# Reading an antibody interface on a Rho-binding antiterminator

The target is a Rho-binding antiterminator from an unclassified Glaciecola, possibly a single domain of the protein.

Target sequence: MITCKAHDYLEIACMYRLRVRLYMLNGDLIEGLALDTTRTVDNQEAILLERDHDPIKIALIGIESMESITHNSYFSKVDISRV

The binder is an antibody Fv with two chains, VH and VL.

Starting design: VH: QVQLQQPGTDLVKPGASVKLSCKASGYTSTDPPVHWVKQRPGQGLEWIGNIIPFIGLVNQNEKFKNKATLTVDKSSSTAYMHLSSLTSEDSAVYYCAIIDDVNSYWGQGTTLTVSS VL: DIVMTQSQKFMSTSVGDRVSVTCKASQNVDNYVAWYQQKPGQSPKALIYSASNRFSGVPDRFTGSGSGTDFTLTISDVQSEDLTEYFCEQHSVFPRTFGGGTKLEIK

Predicted starting complex, target first:
Amino acid sequence: MITCKAHDYLEIACMYRLRVRLYMLNGDLIEGLALDTTRTVDNQEAILLERDHDPIKIALIGIESMESITHNSYFSKVDISRV
Amino acid sequence: QVQLQQPGTDLVKPGASVKLSCKASGYTSTDPPVHWVKQRPGQGLEWIGNIIPFIGLVNQNEKFKNKATLTVDKSSSTAYMHLSSLTSEDSAVYYCAIIDDVNSYWGQGTTLTVSS
Amino acid sequence: DIVMTQSQKFMSTSVGDRVSVTCKASQNVDNYVAWYQQKPGQSPKALIYSASNRFSGVPDRFTGSGSGTDFTLTISDVQSEDLTEYFCEQHSVFPRTFGGGTKLEIK
């Protein structure tokens, strides 16, 4: 279940081009530059990350939390979804 | 330089409401969060919450969700904290602060006294 | 909520000494800890963010260290103006939470 503030923090990350670390519900870690909010081909809400010059879409429902690697005044770590 | 201006004192009766102000001037950041902190004598510091003016996002300590409402007037660069249903437990110094990547800026604090 | 514990409410030291103020988090906060100084009758002043980074204008006699759950503010060559109160704060997750404070006193 997507948290009520998740979209706002994802928007902040994209607006300020923050490098983020995504803690996935499956235990994986994914890092990249936050580019935009988007949708997957199966119409799931997603964030577009740039990793090593390869942009990828990550579905929000699969993200437990997002950490900003880029130091900023807005957040350090926030929850995206709960299962 | 950056300054956060708060009224020095406010005296109110139990059961009333008050709106505390924090006027920012002199800083060059476009949209830093404005934090509010409560300090009672001997009780230390409590974070009430913050507000990000550009998008209106409020992060609030659950302890204060029925006590404090955070707003901002962007045209006057003034943040507000509305405190409702005041009791003696609300008597404290209330600070506003802007903490960016390099500096922290704090108001002088408003001493709120809730008294019959 | 993450509880930040400063087990020493008072510590005695002398001008010229080296003193360490400790802070323990109730769970892992990585390096997201800040330290504040507060003199009587004044607003807090930030010293350290992210465990070890000094804010602008903070003397280099103030150093922060630690990660995970255990954090330390060290003051080398203590000055008379340093004999005041210090608070830690975690800024890892909301709500931000403060330690109870440690007051440095003259020995």
């Amino acid at each position: 279940m997507i948290t009520c503030k998740a979209h706002d923090y994802l928007e902040i990350a994209c607006m300020y081009r923050l490098r983020v670390r995504l803690y996935m519900l499956n235990g994986d870690l994914i890092e990249g530059l936050a580019l935009d909010t988007t949708r997957t081909v199966d119409n799931q809400e997603a964030i577009l990350l740039e990793r090593d010059h390869d942009p990828i879409k990550i579905a929000l429902i699969g993200i437990e939390s997002m950490e900003s690697i880029t130091h900023n005044s807005y957040f350090s770590k926030v929850d995206i979804s709960r299962v | 330089q950056v300054q956060l201006q708060q009224p020095g004192t406010d005296l109110v009766k139990p059961g009333a409401s008050v709106k505390l102000s924090c006027k920012a001037s002199g800083y060059t950041s476009t949209d830093p969060p404005v934090h509010w902190v409560k300090q009672r004598p001997g009780q230390g510091l409590e974070w009430i919450g913050n507000i990000i003016p550009f998008i209106g996002l409020v992060n609030q300590n659950e302890k204060f969700k029925n006590k404090a409402t955070l707003t901002v007037d962007k045209s006057s660069s003034t943040a507000y904290m509305h405190l409702s249903s005041l009791t003696s437990e609300d008597s404290a110094v209330y600070y506003c602060a802007i903490i960016d990547d390099v500096n922290s800026y704090w108001g002088q604090g408003t001493t709120l006294t809730v008294s019959s | 909520d993450i509880v930040m514990t400063q087990s020493q409410k008072f510590m005695s030291t002398s001008v010229g000494d080296r003193v360490s103020v400790t802070c323990k988090a109730s769970q892992n906060v990585d390096n997201y800890v800040a330290w504040y100084q507060q003199k009587p009758g004044q607003s807090p002043k930030a010293l350290i963010y992210s465990a070890s980074n000094r804010f602008s204008g903070v003397p280099d006699r103030f150093t922060g260290s630690g990660s995970g759950t255990d954090f330390t503010l060290t003051i080398s060559d203590v000055q008379s103006e340093d004999l005041t109160e210090y608070f830690c704060e975690q800024h890892s997750v909301f709500p931000r939470t403060f330690g109870g404070g440690t007051k440095l006193e003259i020995k």

The site combines a helical face running from K5 to Y16, a loop from H71 to S76, and strand residues flanking that loop, including E67 and K77. Binder residues always carry a VH or VL label, and unlabelled residues belong to the target. Numbering is sequential along each chain and follows no antibody scheme.

All structures and effects here come from computational prediction, and none has been measured. Each mutant is built on and compared with the current lead, initially the starting design.

## Around H71 and E67

What does D to N at VH position 101 do?

Result: The mutation is predicted to be very harmful. VH D101 rests against H71, whereas the mutant has no reliable docking position. Asparagine is nearly the same size but neutral, which suggests that the carboxylate matters beside this histidine.

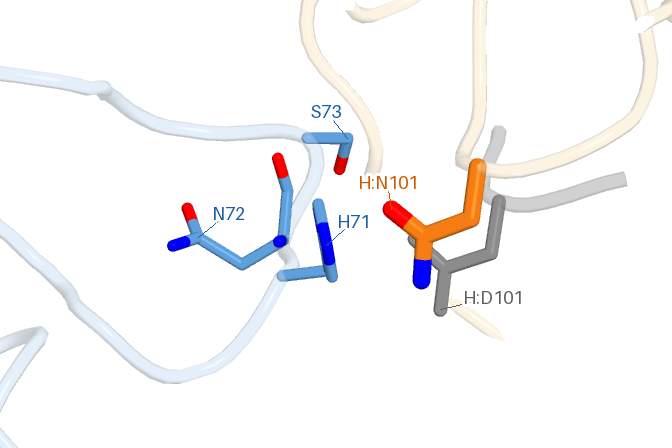
D to N at VH position 101 near H71, N72 and S73, with the old side chain gray, the new one orange and target residues blue. Throughout, dashed lines are the polar contacts of just the one model drawn; only those that persist from model to model count as bonds in the text.

How does D to Y at VH position 101 fare alongside Y to H at VL position 32?

Result: The pair is predicted to be severely harmful. It removes the acid beside H71 and the tyrosine that hydrogen-bonds to E67 and lies against E67 and S76. No dependable complex emerges, and either mutation could be responsible.

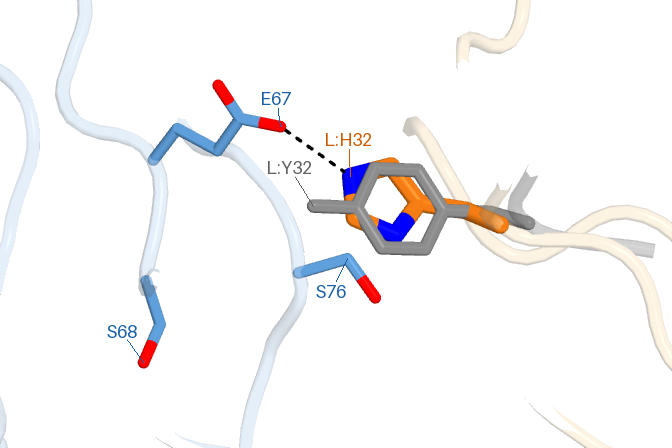
Y to H at VL position 32, with E67, S68 and S76.

What about Y to W at VL position 32 alone?

Result: This is predicted to be very harmful, leaving the binding mode unresolved. Tryptophan is aromatic but bulkier, and it lacks tyrosine's hydroxyl, so it may fit poorly between E67 and S76.

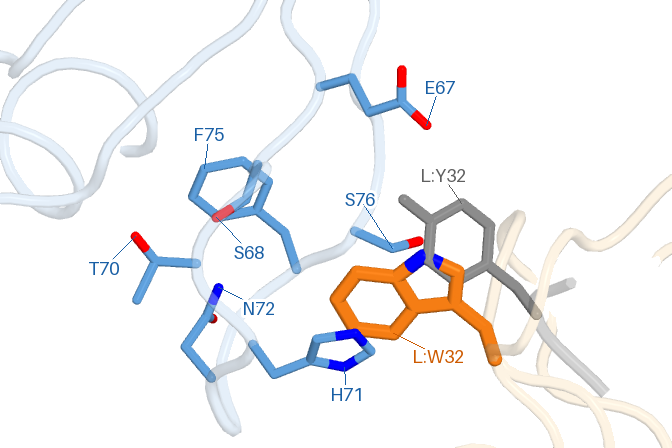
Y to W at VL position 32, with E67, S76 and neighboring target residues.

## The helical face and the Y74 loop

What follows from P to Q at VH position 33 with L to N at VH position 57?

Result: A strongly harmful effect is predicted. VH P33 sits against S73 and Y74, while VH L57 covers K5, D8 and Y9. With polar amides replacing both nonpolar side chains, the Fv finds no convincing placement.

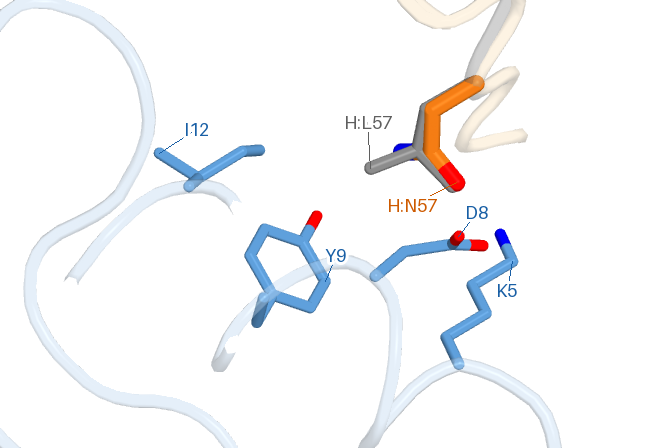
L to N at VH position 57, overlaid on the earlier pose, with K5, D8, Y9 and I12.

How do F to Q at VH position 54 and F to Y at VL position 94 perform together?

Result: They are predicted to be very harmful. The original rings touch M15 and Y9, respectively, and the mutant cannot be docked with confidence. Both contacts become more polar, but their separate costs are unknown.

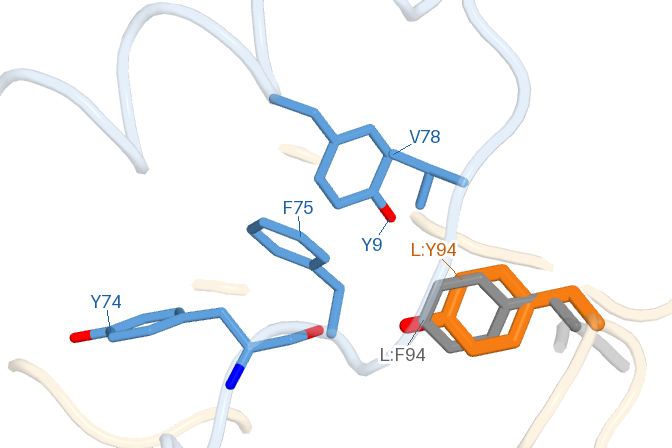
F to Y at VL position 94, overlaid on the earlier pose, with Y9, Y74, F75 and V78.

What is the effect of R to Y at VL position 96?

Result: It is predicted to be helpful, and the mutant becomes the current lead. The arginine makes no consistent target contact, while the tyrosine grazes Y74 and F75. A neutral ring may suit these aromatic neighbors, although such light contact hardly explains the gain, especially as VH D31 loses its backbone hydrogen bond to Y74.

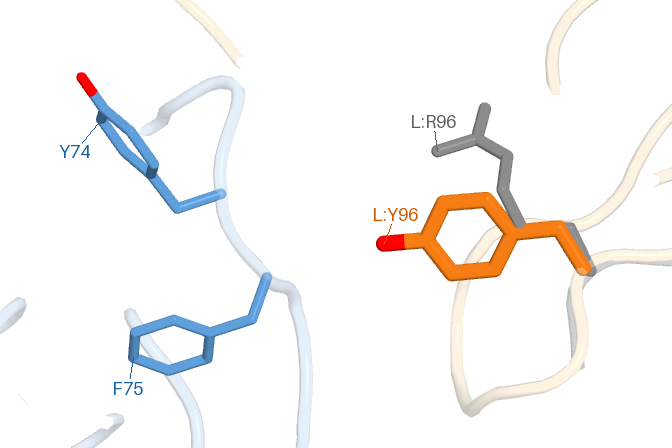
R to Y at VL position 96, with Y74 and F75.

What happens with P to N at VH position 33 alone?

Result: The prediction is very harmful. Without the proline against S73 and Y74, no reliable pose remains. Its compact ring may supply both a close fit and a constrained loop backbone.

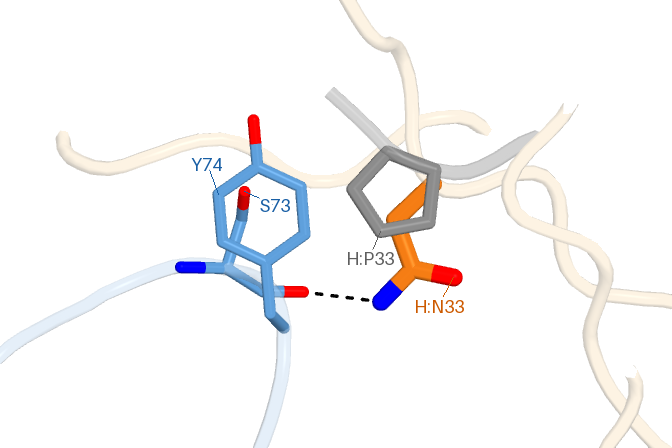
P to N at VH position 33, with S73 and Y74.

And P to L at VH position 33 with Y to D at VL position 96?

Result: This combination is also predicted to be very harmful, with docking again uncertain. Leucine keeps nonpolar character near S73 and Y74 but changes the shape, while aspartate puts a charge where the ring grazed Y74 and F75. Either could disturb the fit.

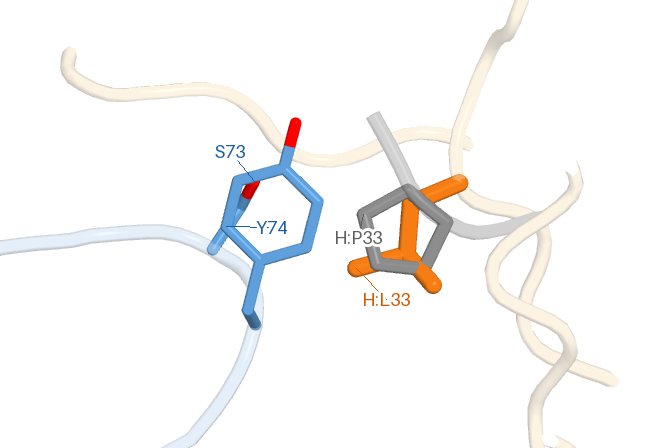
P to L at VH position 33, with S73 and Y74.

What do I to K at VH position 55 and Y to E at VL position 49 do?

Result: Together they are predicted to be helpful, and both enter the current lead. VH I55 lay against I12; the lysine instead lies along D8 and forms salt bridges with D8 and E11. VL E49 only brushes H71, where the tyrosine packed, and VH D31 regains its backbone bond to Y74. Charge pairing on the helix is a plausible cause, but neither mutation is tested alone.

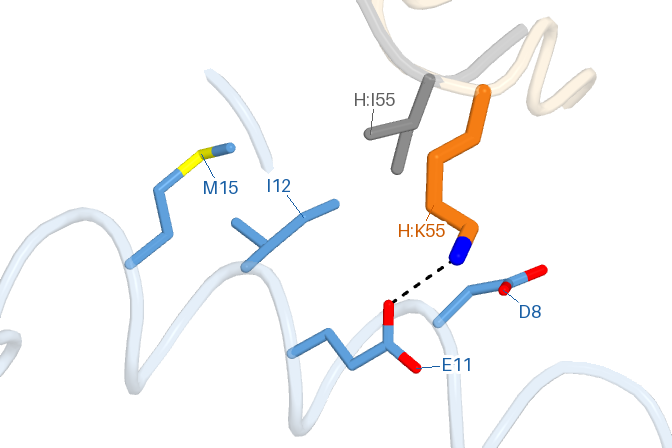
I to K at VH position 55, with D8, E11, I12 and M15.

How does I to Y at VH position 52 combine with I to P at VH position 99?

Result: The combination is predicted to be highly harmful. Originally VH I52 rests on Y74 and VH I99 skims S73. The mutant docks differently: the tyrosine meets L35 and P55 and hydrogen-bonds to E50, while the proline meets H53 and D54. These new contacts evidently fail to replace the old arrangement.

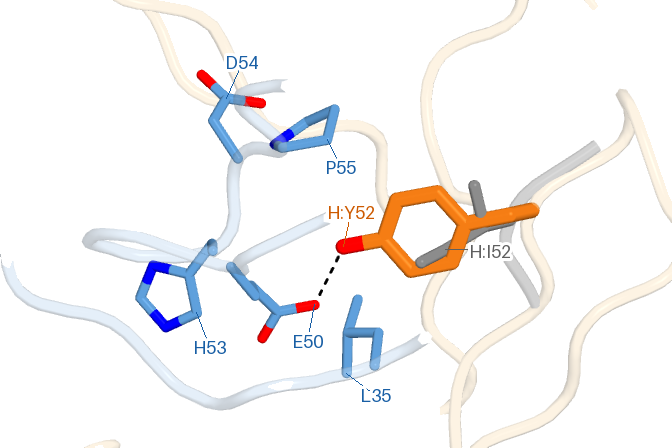
I to Y at VH position 52, with the old binder overlaid on the new pose, near L35, E50, H53, D54 and P55.

## Hydrogen bonds and packing at S76, Y9 and K77

What comes of Y to H at VL position 32 with H to Y at VL position 91?

Result: The pair is predicted to be harmful. VL H32 still touches S76 but loses the tyrosine's bond and packing with E67, a likely cost. VL Y91 preserves the backbone hydrogen bond to S76. A new bond from VH D31 to Y16 and packing of VH F54 on Y74 do not compensate.

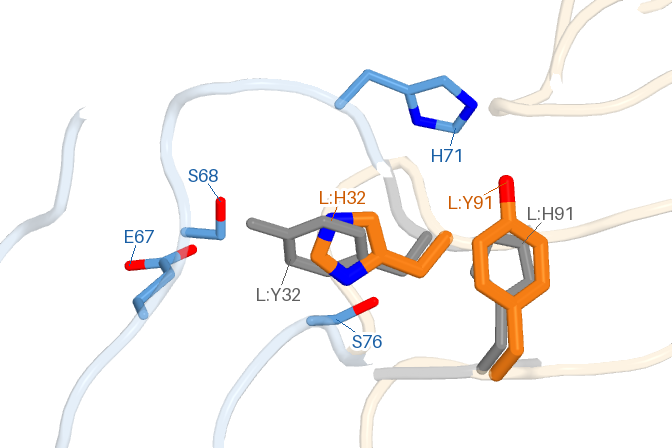
Y to H at VL position 32 and H to Y at VL position 91, with E67, S68, H71 and S76.

What does L to S at VH position 57 change?

Result: A harmful effect is predicted. Serine trades leucine's packing across K5, D8 and Y9 for a hydrogen bond to D8. Despite added contacts elsewhere with Y74 and S68, covering this patch appears to be worth more.

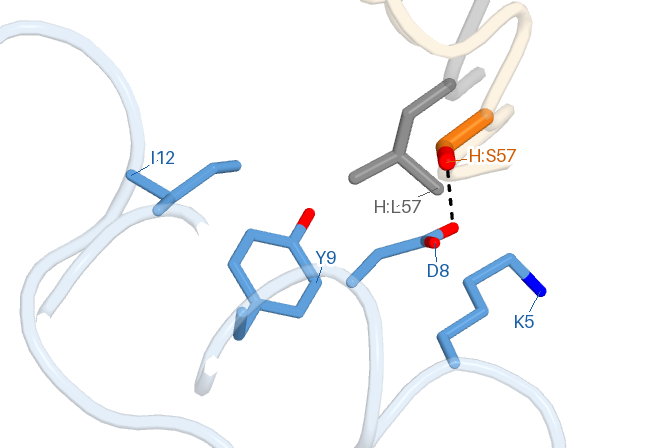
L to S at VH position 57, with K5, D8, Y9 and I12.

How does N to Q at VH position 59 fare?

Result: This mutation is predicted to be helpful and joins the current lead. Glutamine keeps the hydrogen bond to Y9 and also packs against it, probably thanks to its extra methylene. VH K55 gains contact with I12 as well.

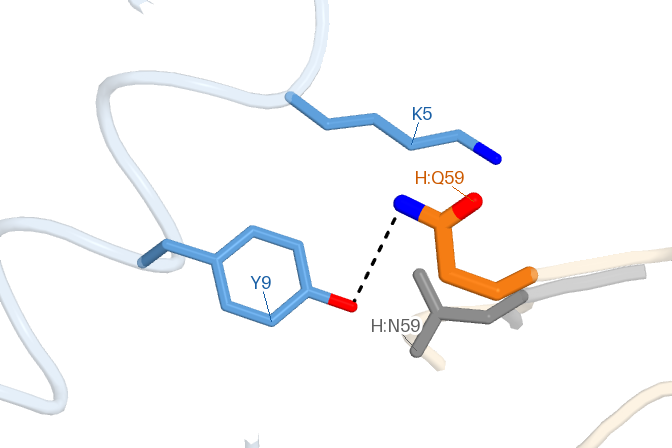
N to Q at VH position 59, with K5 and Y9.

What about D to N at VH position 31 with S to L at VL position 92?

Result: The pair is predicted to be helpful, and both are carried forward. VL L92 retains the backbone-to-backbone bond with K77 and adds packing, plausibly along the lysine's hydrocarbon stem. VH N31 lightly touches Y16 and Y74, where the aspartate grazed Y74, and VH K55 now packs on E11. The credit cannot be divided between the mutations.

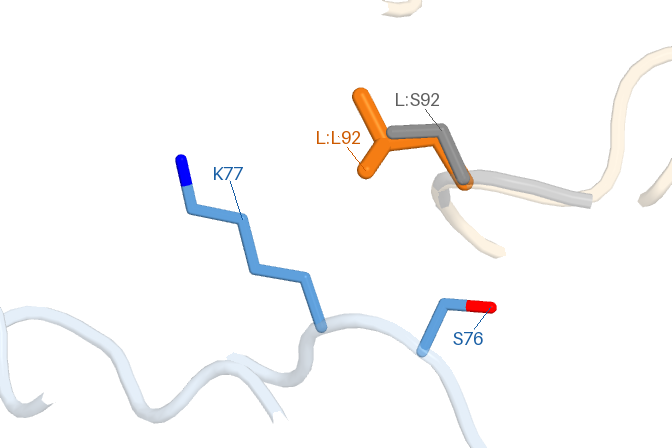
S to L at VL position 92, with S76 and K77.

What follows from L to M at VH position 57 and F to W at VL position 94?

Result: These are predicted to be very harmful. Methionine keeps D8 and Y9 but exchanges K5 for I12, and tryptophan adds F75 to the existing Y9 and V78 contacts. Although VH F54 reaches E11, VH Q59 loses its bond to Y9 and VH K55 its packing on D8 and E11. The new shapes may displace well-fitted neighbors.

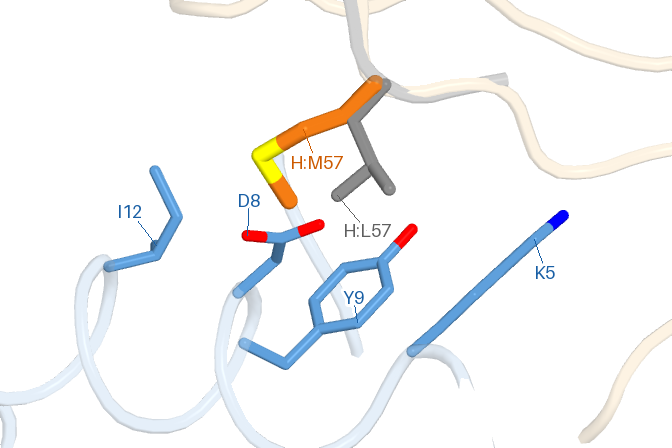
L to M at VH position 57, with K5, D8, Y9 and I12.

## The loop from S73 to K77

How do P to M at VH position 33 and L to T at VL position 92 perform?

Result: The predicted effect is severely harmful, with no trustworthy pose. The mutant gives up the proline against S73 and Y74 and the leucine against K77. This fits the other replacements of VH P33, although threonine may contribute.

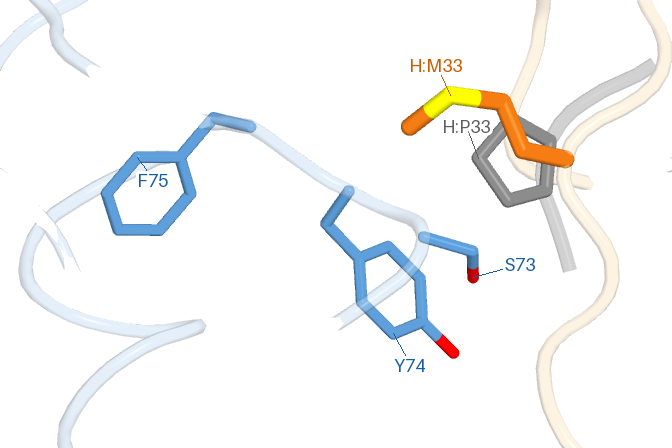
P to M at VH position 33, overlaid on the earlier pose, with S73, Y74 and F75.

What do P to I at VH position 32 and Y to S at VL position 96 do?

Result: They are predicted to be very harmful. Isoleucine skims S73 and Y74 just as proline did, but serine loses the tyrosine's light contact with Y74, F75 and S76. VH K55 also stops packing on E11. These small changes do not fully explain so large a drop.

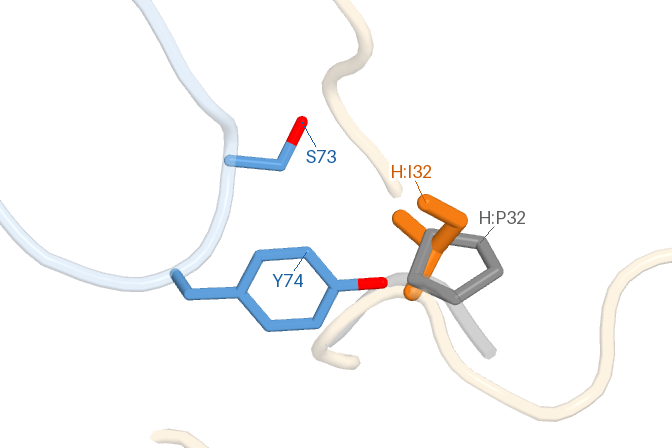
P to I at VH position 32, with S73 and Y74.

What happens with L to M at VL position 92 and Y to T at VL position 96?

Result: Here the prediction is strongly harmful. Methionine keeps the backbone bond to K77 but loses the packing, and threonine makes no lasting contact with the loop that the tyrosine grazed. VH K55 again loses its packing on E11. The ring at VL position 96 may matter more than its light contacts suggest, though each replacement of it comes with a second mutation.

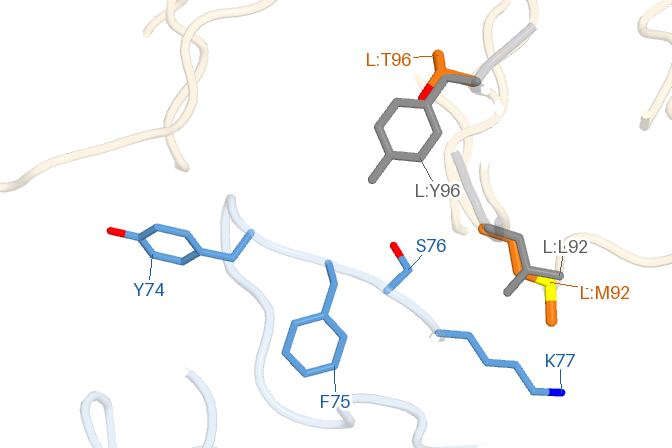
L to M at VL position 92 and Y to T at VL position 96, with Y74, F75, S76 and K77.

## What this target wants from a binder

The best design is the lead carrying VH N31, K55 and Q59 with VL E49, L92 and Y96. It is predicted to be a large improvement on the start, with a confidently modelled interface.

Best design: VH: QVQLQQPGTDLVKPGASVKLSCKASGYTSTNPPVHWVKQRPGQGLEWIGNIIPFKGLVQQNEKFKNKATLTVDKSSSTAYMHLSSLTSEDSAVYYCAIIDDVNSYWGQGTTLTVSS VL: DIVMTQSQKFMSTSVGDRVSVTCKASQNVDNYVAWYQQKPGQSPKALIESASNRFSGVPDRFTGSGSGTDFTLTISDVQSEDLTEYFCEQHLVFPYTFGGGTKLEIK

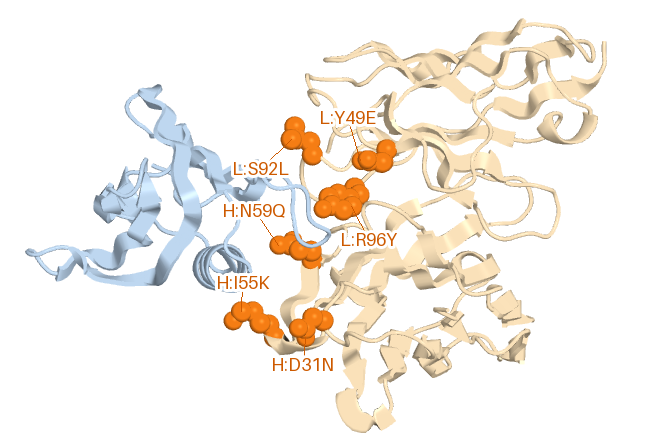
The whole final complex, with the target pale blue, the binder pale orange and side chains that differ from the start as orange spheres.

On the helix, the predictions favor nonpolar cover with well-placed polar groups: leucine at VH position 57 across K5, D8 and Y9, glutamine at VH position 59 bonding to Y9, and lysine at VH position 55 pairing with D8 and E11. VH F54 rests on M15 and Y16, and VL F94 on Y9 and V78.

Along the loop and strands, they favor proline at VH position 33 and a tyrosine at VL position 96, with VH I52 against Y74. H71 is best met by the acidic VH D101, joined in the best design by hydrogen bonds from VL E49 and VL S50. Tyrosine suits VL position 32 beside E67, and leucine suits VL position 92 beside K77, where backbone bonds from VL positions 91 and 92 hold S76 and K77.

The predictions argue against replacing VH P33, neutralizing VH D101, swapping VL Y32 for another ring, shrinking VL Y96 or trading the packing of VH L57 for a hydrogen bond. Extra contacts are a poor bargain when established ones are lost.